Target, DNA-directed RNA polymerase subunit omega from Verrucomicrobiota: MNSKLLEAALQRVANPELLVNIVSRRVRQLIQGHRPLVQPEPRMDYADIALQEIAEGKLSYELAPVEDEQETPAKVL

Starting nanobody, numbered sequentially along the chain: QVQLVESGGGLVQAGGSLRLSCAASGYTSSIDLMGWFRQAPGKEREGVAAMVSSSGYTLYADSVKGRFTISRDKGKNTVYLQMDSLKPEDTATYYCAAYQLTPYELEALQWGQGTQVTVSS

Computed backbone of the complex, before any changes:
């Protein structure tokens, strides 16, 4: 388990539920063939890659303002 | 399987204190992160505090920094939320949650049933 990546990502996104959603969305993209924005080590899982991208600040679009058509307001429910 | 049981909620006057407990049992070695959340009627559930199980690293929402403290017992299966300088705005149902980091997601393993905290002015 890569708890160091989890800590590093939480330092950027100090909301576990938001972090859950960002990781889920990014893993889906990576599985679909989107290019990693970090240099993945051979043993890194998709979730590890996503956490490293978050920790290094590479996923700026996931922090977009709420006026975008993102589902952030709808996740209340 | 993980089970979570919260306790410690109640009615308190503004400026007072409460301590919430969340006892975890079952396959607790699978827990990578434990957190406290709250939801007031008609509002979104929001994160309050969390702790990374392996290191004890803690984090807090800005609205509670300096007033709330997350901690754990020596067995590391019970986390606490010490809530000081309580305000009427802290009134909510408080939940604990446990998460596991899998190869594909940060997965919520279990949520507690919730404990009511009411802060009167």
């Amino acid at each position: 388990m890569n708890s160091k990546l989890l800590e590093a990502a939480l330092q950027r996104v100090a909301n576990p539920e938001l972090l859950v959603n960002i990781v889920s969305r990014r893993v889906r993209q990576l599985i679909q063939g989107h290019r990693p924005l970090v240099q993945p080590e051979p043993r890194m899982d998709y979730a590890d890659i996503a956490l490293q991208e978050i920790a290094e600040g590479k996923l700026s679009y996931e922090l977009a303002p709420v006026e975008d058509e993102q589902e952030t307001p709808a996740k209340v429910l | 399987q993980v089970q979570l049981v919260e306790s410690g909620g109640g009615l308190v006057q503004a400026g007072g204190s409460l301590r919430l407990s969340c006892a975890a049992s079952g396959y607790t070695s699978s827990i990578d992160l434990m957190g406290w959340f709250r939801q007031a009627p008609g509002k979104e559930r929001e994160g309050v505090a969390a702790m990374v199980s392996s290191s004890g690293y803690t984090l807090y929402a800005d609205s509670v920094k300096g007033r709330f403290t997350i901690s754990r017992d020596k067995g590391k299966n019970t986390v606490y939320l010490q809530m000081d300088s309580l305000k009427p705005e802290d009134t909510a149902t408080y939940y604990c949650a446990a998460y596991q980091l899998t190869p594909y997601e940060l997965e919520a393993l279990q949520w507690g049933q919730g404990t009511q905290v009411t802060v009167s002015s």

All structures and binding effects described here were computed rather than measured.

Due to E107→R, the predicted interaction was reinforced. Neither glutamate nor arginine at this CDR3 position held a steady contact with the target, so the contacts did not explain the gain. Reversing the charge may have suited a target that is acidic overall. This candidate became the baseline, the best design so far and the parent for further mutations.

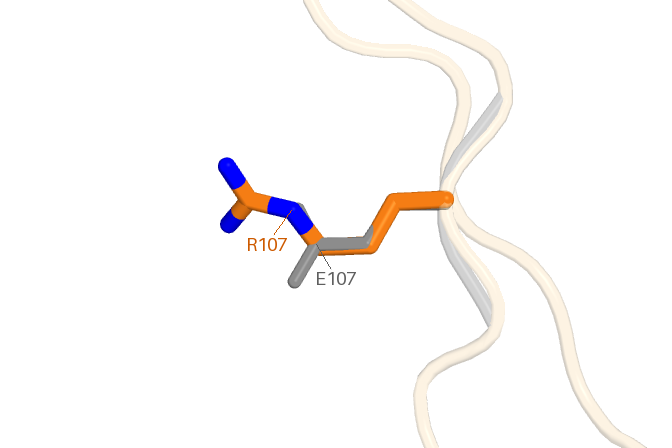
E107→R is shown with the old side chain gray and the new one orange; target residues are blue in close-ups, but none is near enough to appear here. Only one of the repeated predictions is pictured each time, with dashes for its possible hydrogen bonds; the text goes by what most predictions agree on, which may be fewer bonds.

For A50→V/L59→P/Y99→W/P103→K, the model expected binding to fall sharply. In CDR2, V50 sat more firmly against target P16, but P59 gave up the leucine's contacts with target L10 and A14. In CDR3, W99 lay against target V20 and V23, without the tyrosine's hydrogen bond to target E17. K103 lost the proline's contacts, including its backbone hydrogen bonds to target Y46 and A47.

The binder also shifted on the target, and its R45 gained a salt bridge to target E17. That apparently could not offset the losses in both loops, although no single mutation could be blamed. The baseline stayed as it was.

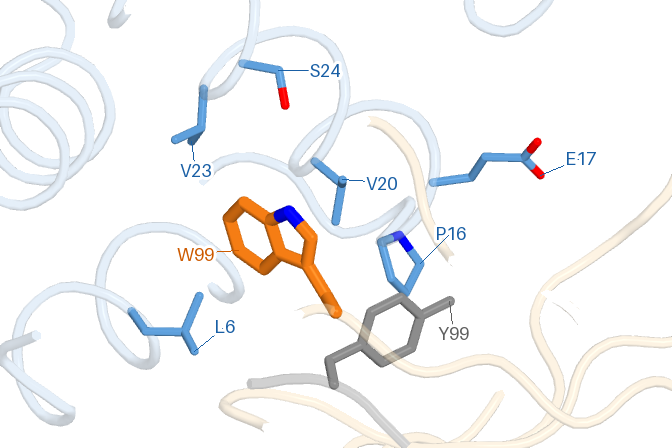
Y99→W is shown with target residues including P16, E17, V20 and V23.

The binder bearing D32→N/L59→I/Y99→F/P103→R was predicted to stick to the target better than the baseline. N32 in CDR1 only grazed target L6, and I59 preserved the hydrophobic contacts with target L10 and A14. F99 still covered target P16 and V20 but had no hydroxyl to offer target E17, which paired with binder R45 instead.

R103 kept the backbone hydrogen bonds to target Y46 and A47 and put a positive charge near target D45. That may have helped, though no salt bridge appeared there, and lysine had lost contact at this position in the previous candidate. The gain belonged to the set as a whole, and all four mutations were carried forward.

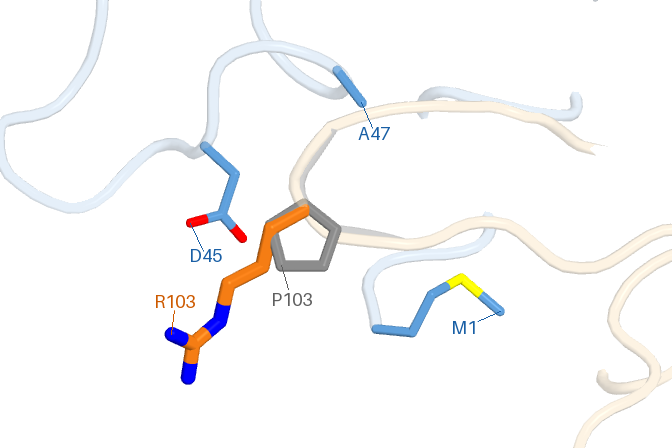
P103→R is shown beside target M1, D45 and A47.

Against the target, the L33→M/V52→A/Y104→K/R107→P variant performed far worse than the baseline in the prediction. The model could not place it reliably, so only the old contacts offered clues. Binder L33 had rested on target L10 and P16, binder V52 on target L6 and E7, and binder Y104 on target Y46. Reshaping or shrinking the aliphatic side chains and replacing the ring with a charge plausibly spoiled that fit, while proline may have distorted CDR3. None of these mutations was kept.

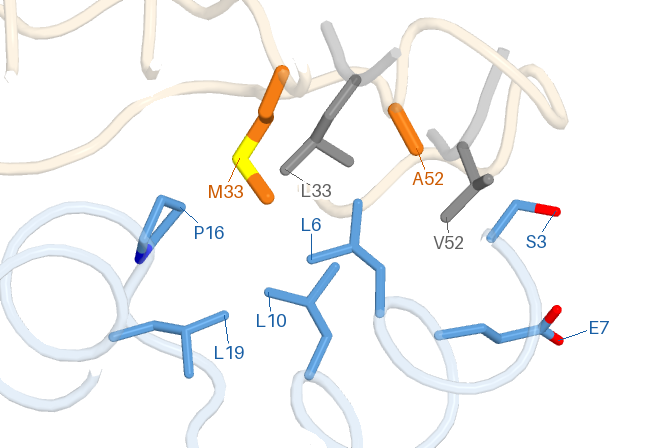
L33→M and V52→A are shown with target residues including L6, E7, L10 and P16.

With A108→R, the modelled interaction was essentially undisturbed. The CDR3 alanine had made no lasting contact, whereas arginine formed a salt bridge to target E17, and binder F37 and F99 also closed onto that glutamate. However, binder R45 lost its own bridge to it. One arginine seemed simply to have replaced another, which could explain the lack of a net gain. The baseline kept A108.

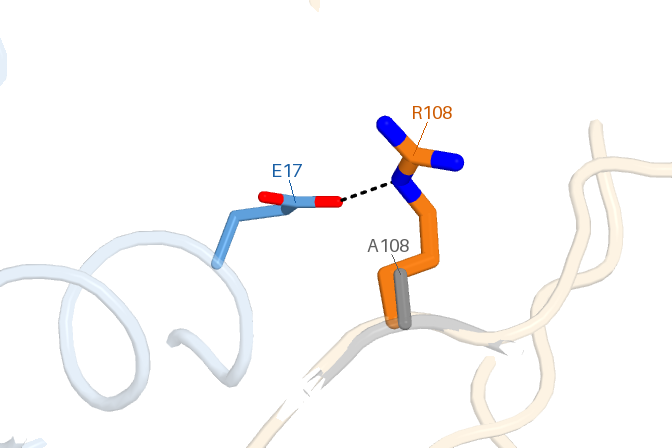
A108→R is shown with target E17.

For L33→I/I59→L/F99→L/L109→I, the model expected a steep drop in binding. Locally, much looked reasonable: I33 added a contact with target L6, L99 still met target P16 and V20, and I109 reached target E17 and V20. But the binder moved. L59 did not reach target A14, binder F37 left target P16, binder V52 left target E7, and binder Y57 lost a hydrogen bond to target Q11. Even hydrophobic swaps seemed able to unseat the wider interface, and the set was dropped.

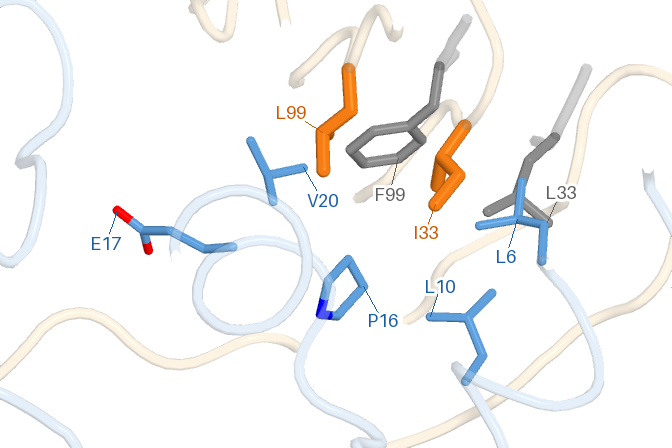
L33→I and F99→L are shown among target L6, L10, P16, E17 and V20.

The binder bearing L33→I/V52→A/F99→L/R107→L was expected to stick far less well than the baseline. No dependable binding arrangement emerged. The original side chains at binder positions 33, 52 and 99 had together covered target L6, L10, P16 and V20, while R107 had only brushed V20. Smaller or differently branched replacements probably fitted this hydrophobic surface poorly, but their effects could not be separated. The baseline was unchanged.

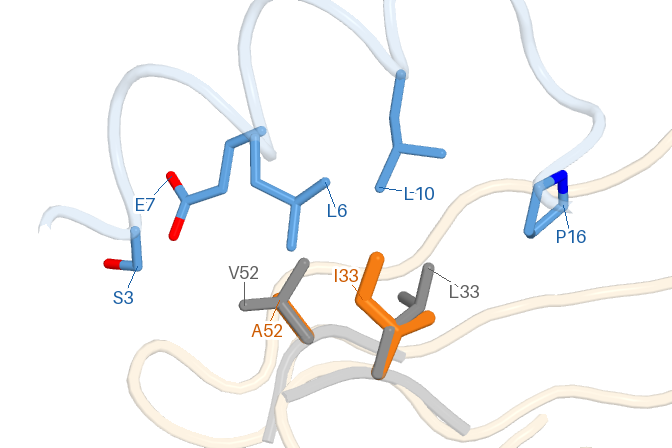
V52→A and L33→I are shown with the variant laid onto the earlier design's pose, near target L6, E7, L10 and P16.

Against the target, the S54→Y/L101→F/R103→H/Y104→V variant was computed to perform far below the baseline. Its position on the target was uncertain. Previously, S54 in CDR2 had hydrogen-bonded to target S3, while L101, R103 and Y104 in CDR3 had engaged target M1, D45, Y46, A47 and L51. Rings at 54 and 101 might have been too bulky, and valine too short to replace Y104. The bonds from position 103 had used the backbone, so histidine need not have broken them itself. This candidate was set aside.

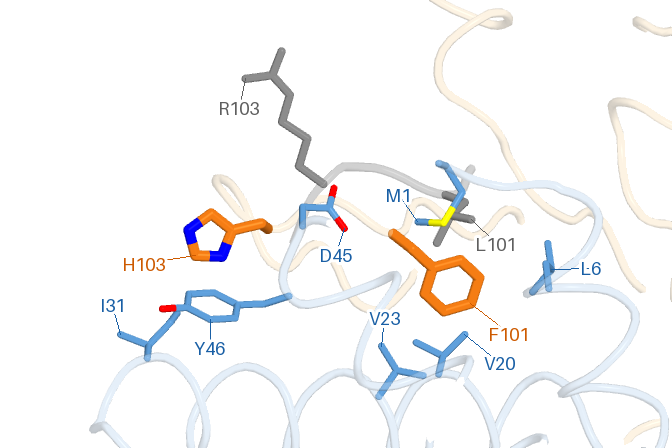
L101→F and R103→H are shown with target residues including M1, D45 and Y46.

Due to F99→Y/A108→R, the computed interaction was strengthened. The restored tyrosine kept its ring against target P16 and V20 and regained the hydrogen bond to target E17. R108 formed a salt bridge to the same glutamate in place of binder R45, and framework residue F37 contacted it too.

Since A108→R alone had made little difference on this same baseline, the tyrosine hydroxyl appeared to supply the gain, at least with R108 present. A carboxylate can accept several hydrogen bonds, so tyrosine and arginine could share it. Both mutations entered the baseline.

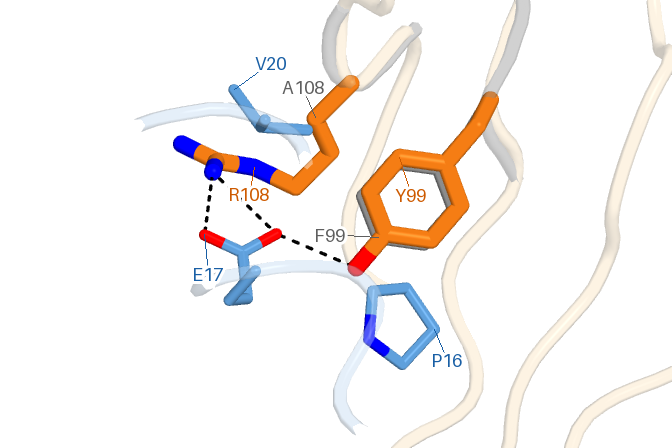
F99→Y and A108→R are shown with target P16, E17 and V20.

For R108→G, the model expected binding to fall a long way. Glycine lost the salt bridge to target E17 and only skimmed target V20, and binder F37 came away from target P16. The missing bridge was probably only part of the explanation, because alanine had earlier done about as well as arginine here. Binder R45 had served E17 in that alanine design but did not resume the role now, and glycine may also have loosened the loop. R108 was retained.

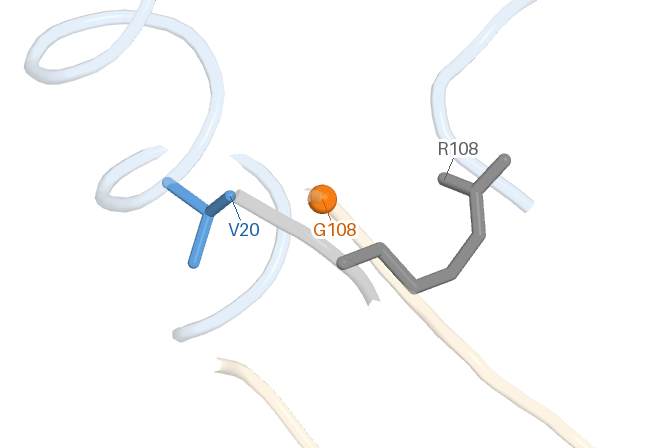
R108→G is shown near target V20, with the old binder laid onto the new pose.

The binder bearing L33→R/Y57→R was predicted to hold the target much more weakly than the baseline did. The model found no trustworthy placement for it. L33 had occupied a nonpolar spot against target L10 and P16, where burying a charge would likely be costly. Y57 in CDR2 had lain along target E7 and Q11, hydrogen-bonding to the latter. Either mutation could have done the damage, and neither was kept.

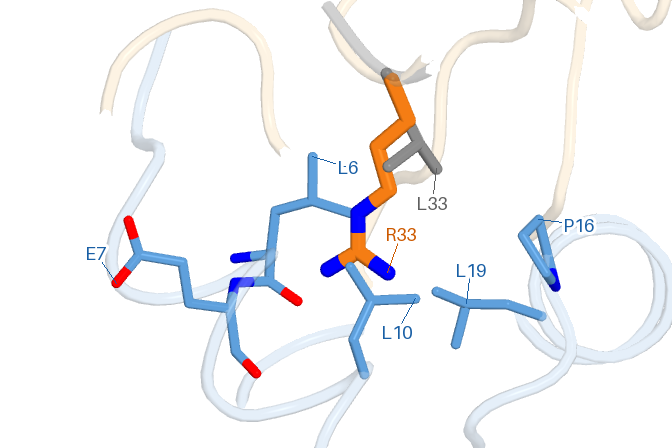
L33→R is shown with the variant laid onto the earlier design's pose, near target L6, L10, P16 and L19.

Against the target, the L33→A/Y99→S/E105→W/L106→M variant fared far worse than the baseline in the model. Its new contacts could not be read with confidence. Alanine and serine removed much of the bulk that had covered target L10, P16 and V20, and serine was probably too short to reach target E17. In CDR3, L106 had sat against target L19 and V20, while E105 had only lightly touched target V23 and A47. Lost hydrophobic coverage was a plausible cause, and the baseline stood.

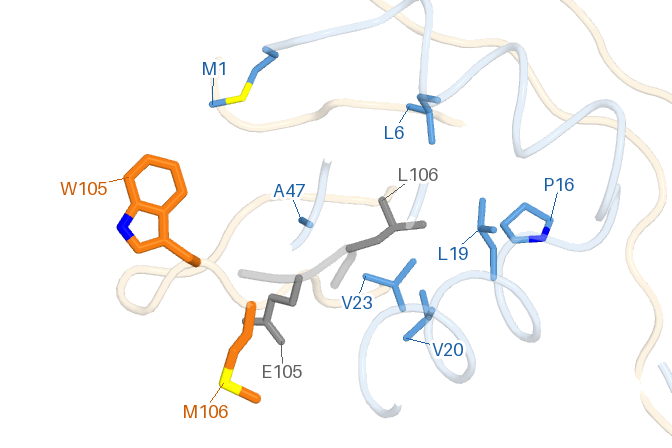
L106→M and E105→W are shown with the variant laid onto the earlier design's pose, near target L19, V20, V23 and A47.

Due to N32→L, the predicted interaction was severely undermined. Asparagine had only grazed target M1 and L6, whereas leucine settled against L6. Binder L33 also gained contact with target L6 as binder V52 lost it, and binder Y104 reached target V27 and I31. These contacts did not explain such a large loss, a reminder that added hydrophobic contact need not improve a design. N32 stayed.

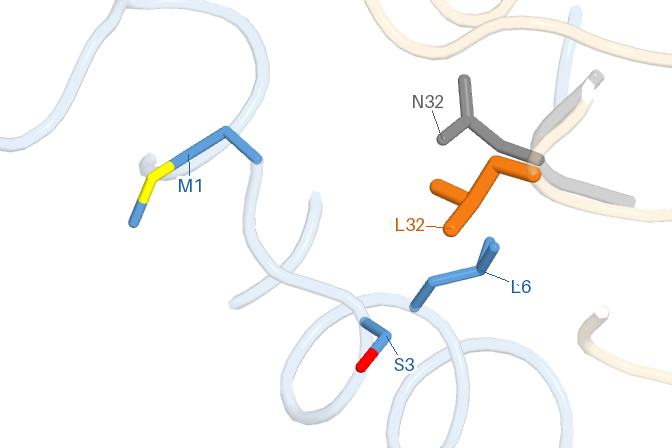
N32→L is shown beside target M1, S3 and L6.

For N32→G/L106→R, the model expected binding to weaken greatly. It gave no reliable structure for the complex. Arginine put a charge where leucine had met the nonpolar target residues L19 and V20, a likely mismatch. Glycine could also have made CDR1 more flexible, and position 32 had just proved sensitive, so the cause remained open. Both mutations were discarded.

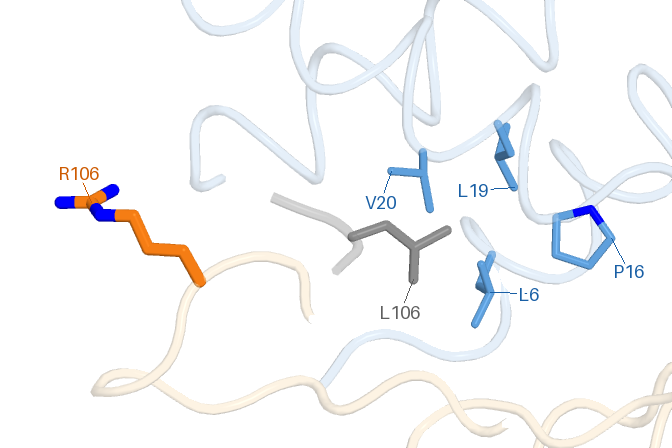
L106→R is shown with the variant laid onto the earlier design's pose, near target L6, P16, L19 and V20.

The binder bearing L101→S was computed to stick far worse than the baseline. This mutation alone left the model unable to settle on a binding mode. The CDR3 leucine had rested against target L51, and a small polar serine presumably could not replace that hydrophobic contact. L101 therefore looked like an anchor, and it remained in the baseline.

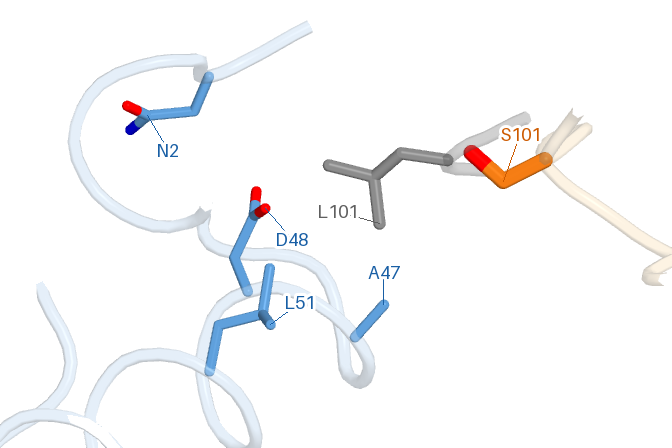
L101→S is shown with the variant laid onto the earlier design's pose, near target N2, A47, D48 and L51.

Against the target, the L101→Y/Y104→F variant was predicted to perform much worse than the baseline. Again, the placement was unreliable. Tyrosine may have been too large for the leucine's spot beside target L51, while phenylalanine kept the ring that had met target Y46 but lacked its hydroxyl. Together with the serine and phenylalanine candidates at 101, this suggested a preference for leucine's size and shape, although a role for the Y104 hydroxyl could not be excluded. Neither mutation was adopted.

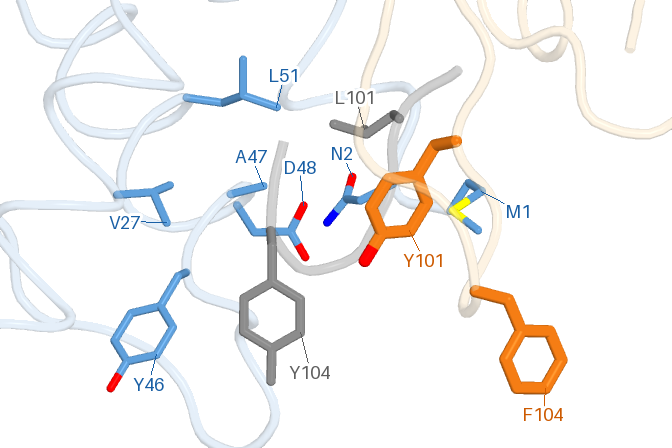
L101→Y and Y104→F are shown with the variant laid onto the earlier design's pose, near target V27, Y46, A47 and L51.

The best design overall was the baseline established by F99→Y/A108→R: QVQLVESGGGLVQAGGSLRLSCAASGYTSSINLMGWFRQAPGKEREGVAAMVSSSGYTIYADSVKGRFTISRDKGKNTVYLQMDSLKPEDTATYYCAAYQLTRYELRRLQWGQGTQVTVSS

It differed from the start by D32→N/L59→I/P103→R/E107→R/A108→R, with position 99 back at tyrosine. It was predicted to bind far better than the starting nanobody, and its interface was modelled with confidence.

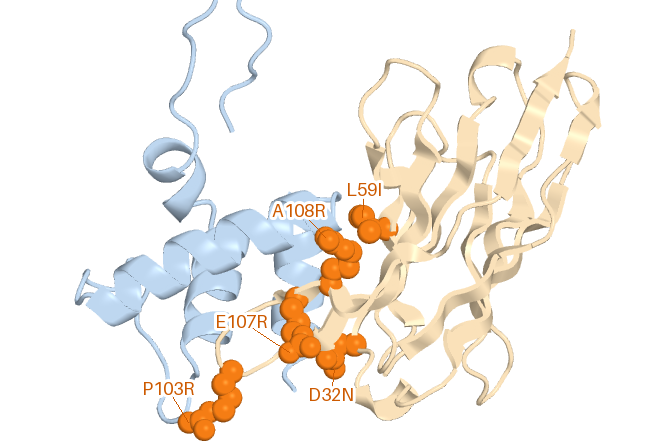
The whole final complex is shown with the target pale blue, the binder pale orange and the side chains that differ from the start as orange spheres.

For this target, the predictions favored closely fitted hydrophobic side chains over the helices. Binder L33, V52 and I59 covered target L6, L10, A14 and P16, binder L106 met target L19 and V20, and binder L101 met target L51. They also favored surrounding target E17 with a hydrogen bond from Y99, a salt bridge from R108 and the framework rings of F37 and W111. In CDR2, the hydroxyl-bearing S55 and Y57 hydrogen-bonded to target E7 and Q11. In CDR3, the backbone at 103 paired with target Y46 and A47, with the aromatic Y104 alongside, and arginine was preferred to glutamate at 107.

The predictions most clearly disfavored leucine at binder position 32, serine at 101 and glycine at 108, each tested alone. Less directly, the combined mutations argued against charges at 33 or 106, smaller side chains at 52 or 99, aromatic rings at 101, replacing Y104, and new prolines at 59 or 107.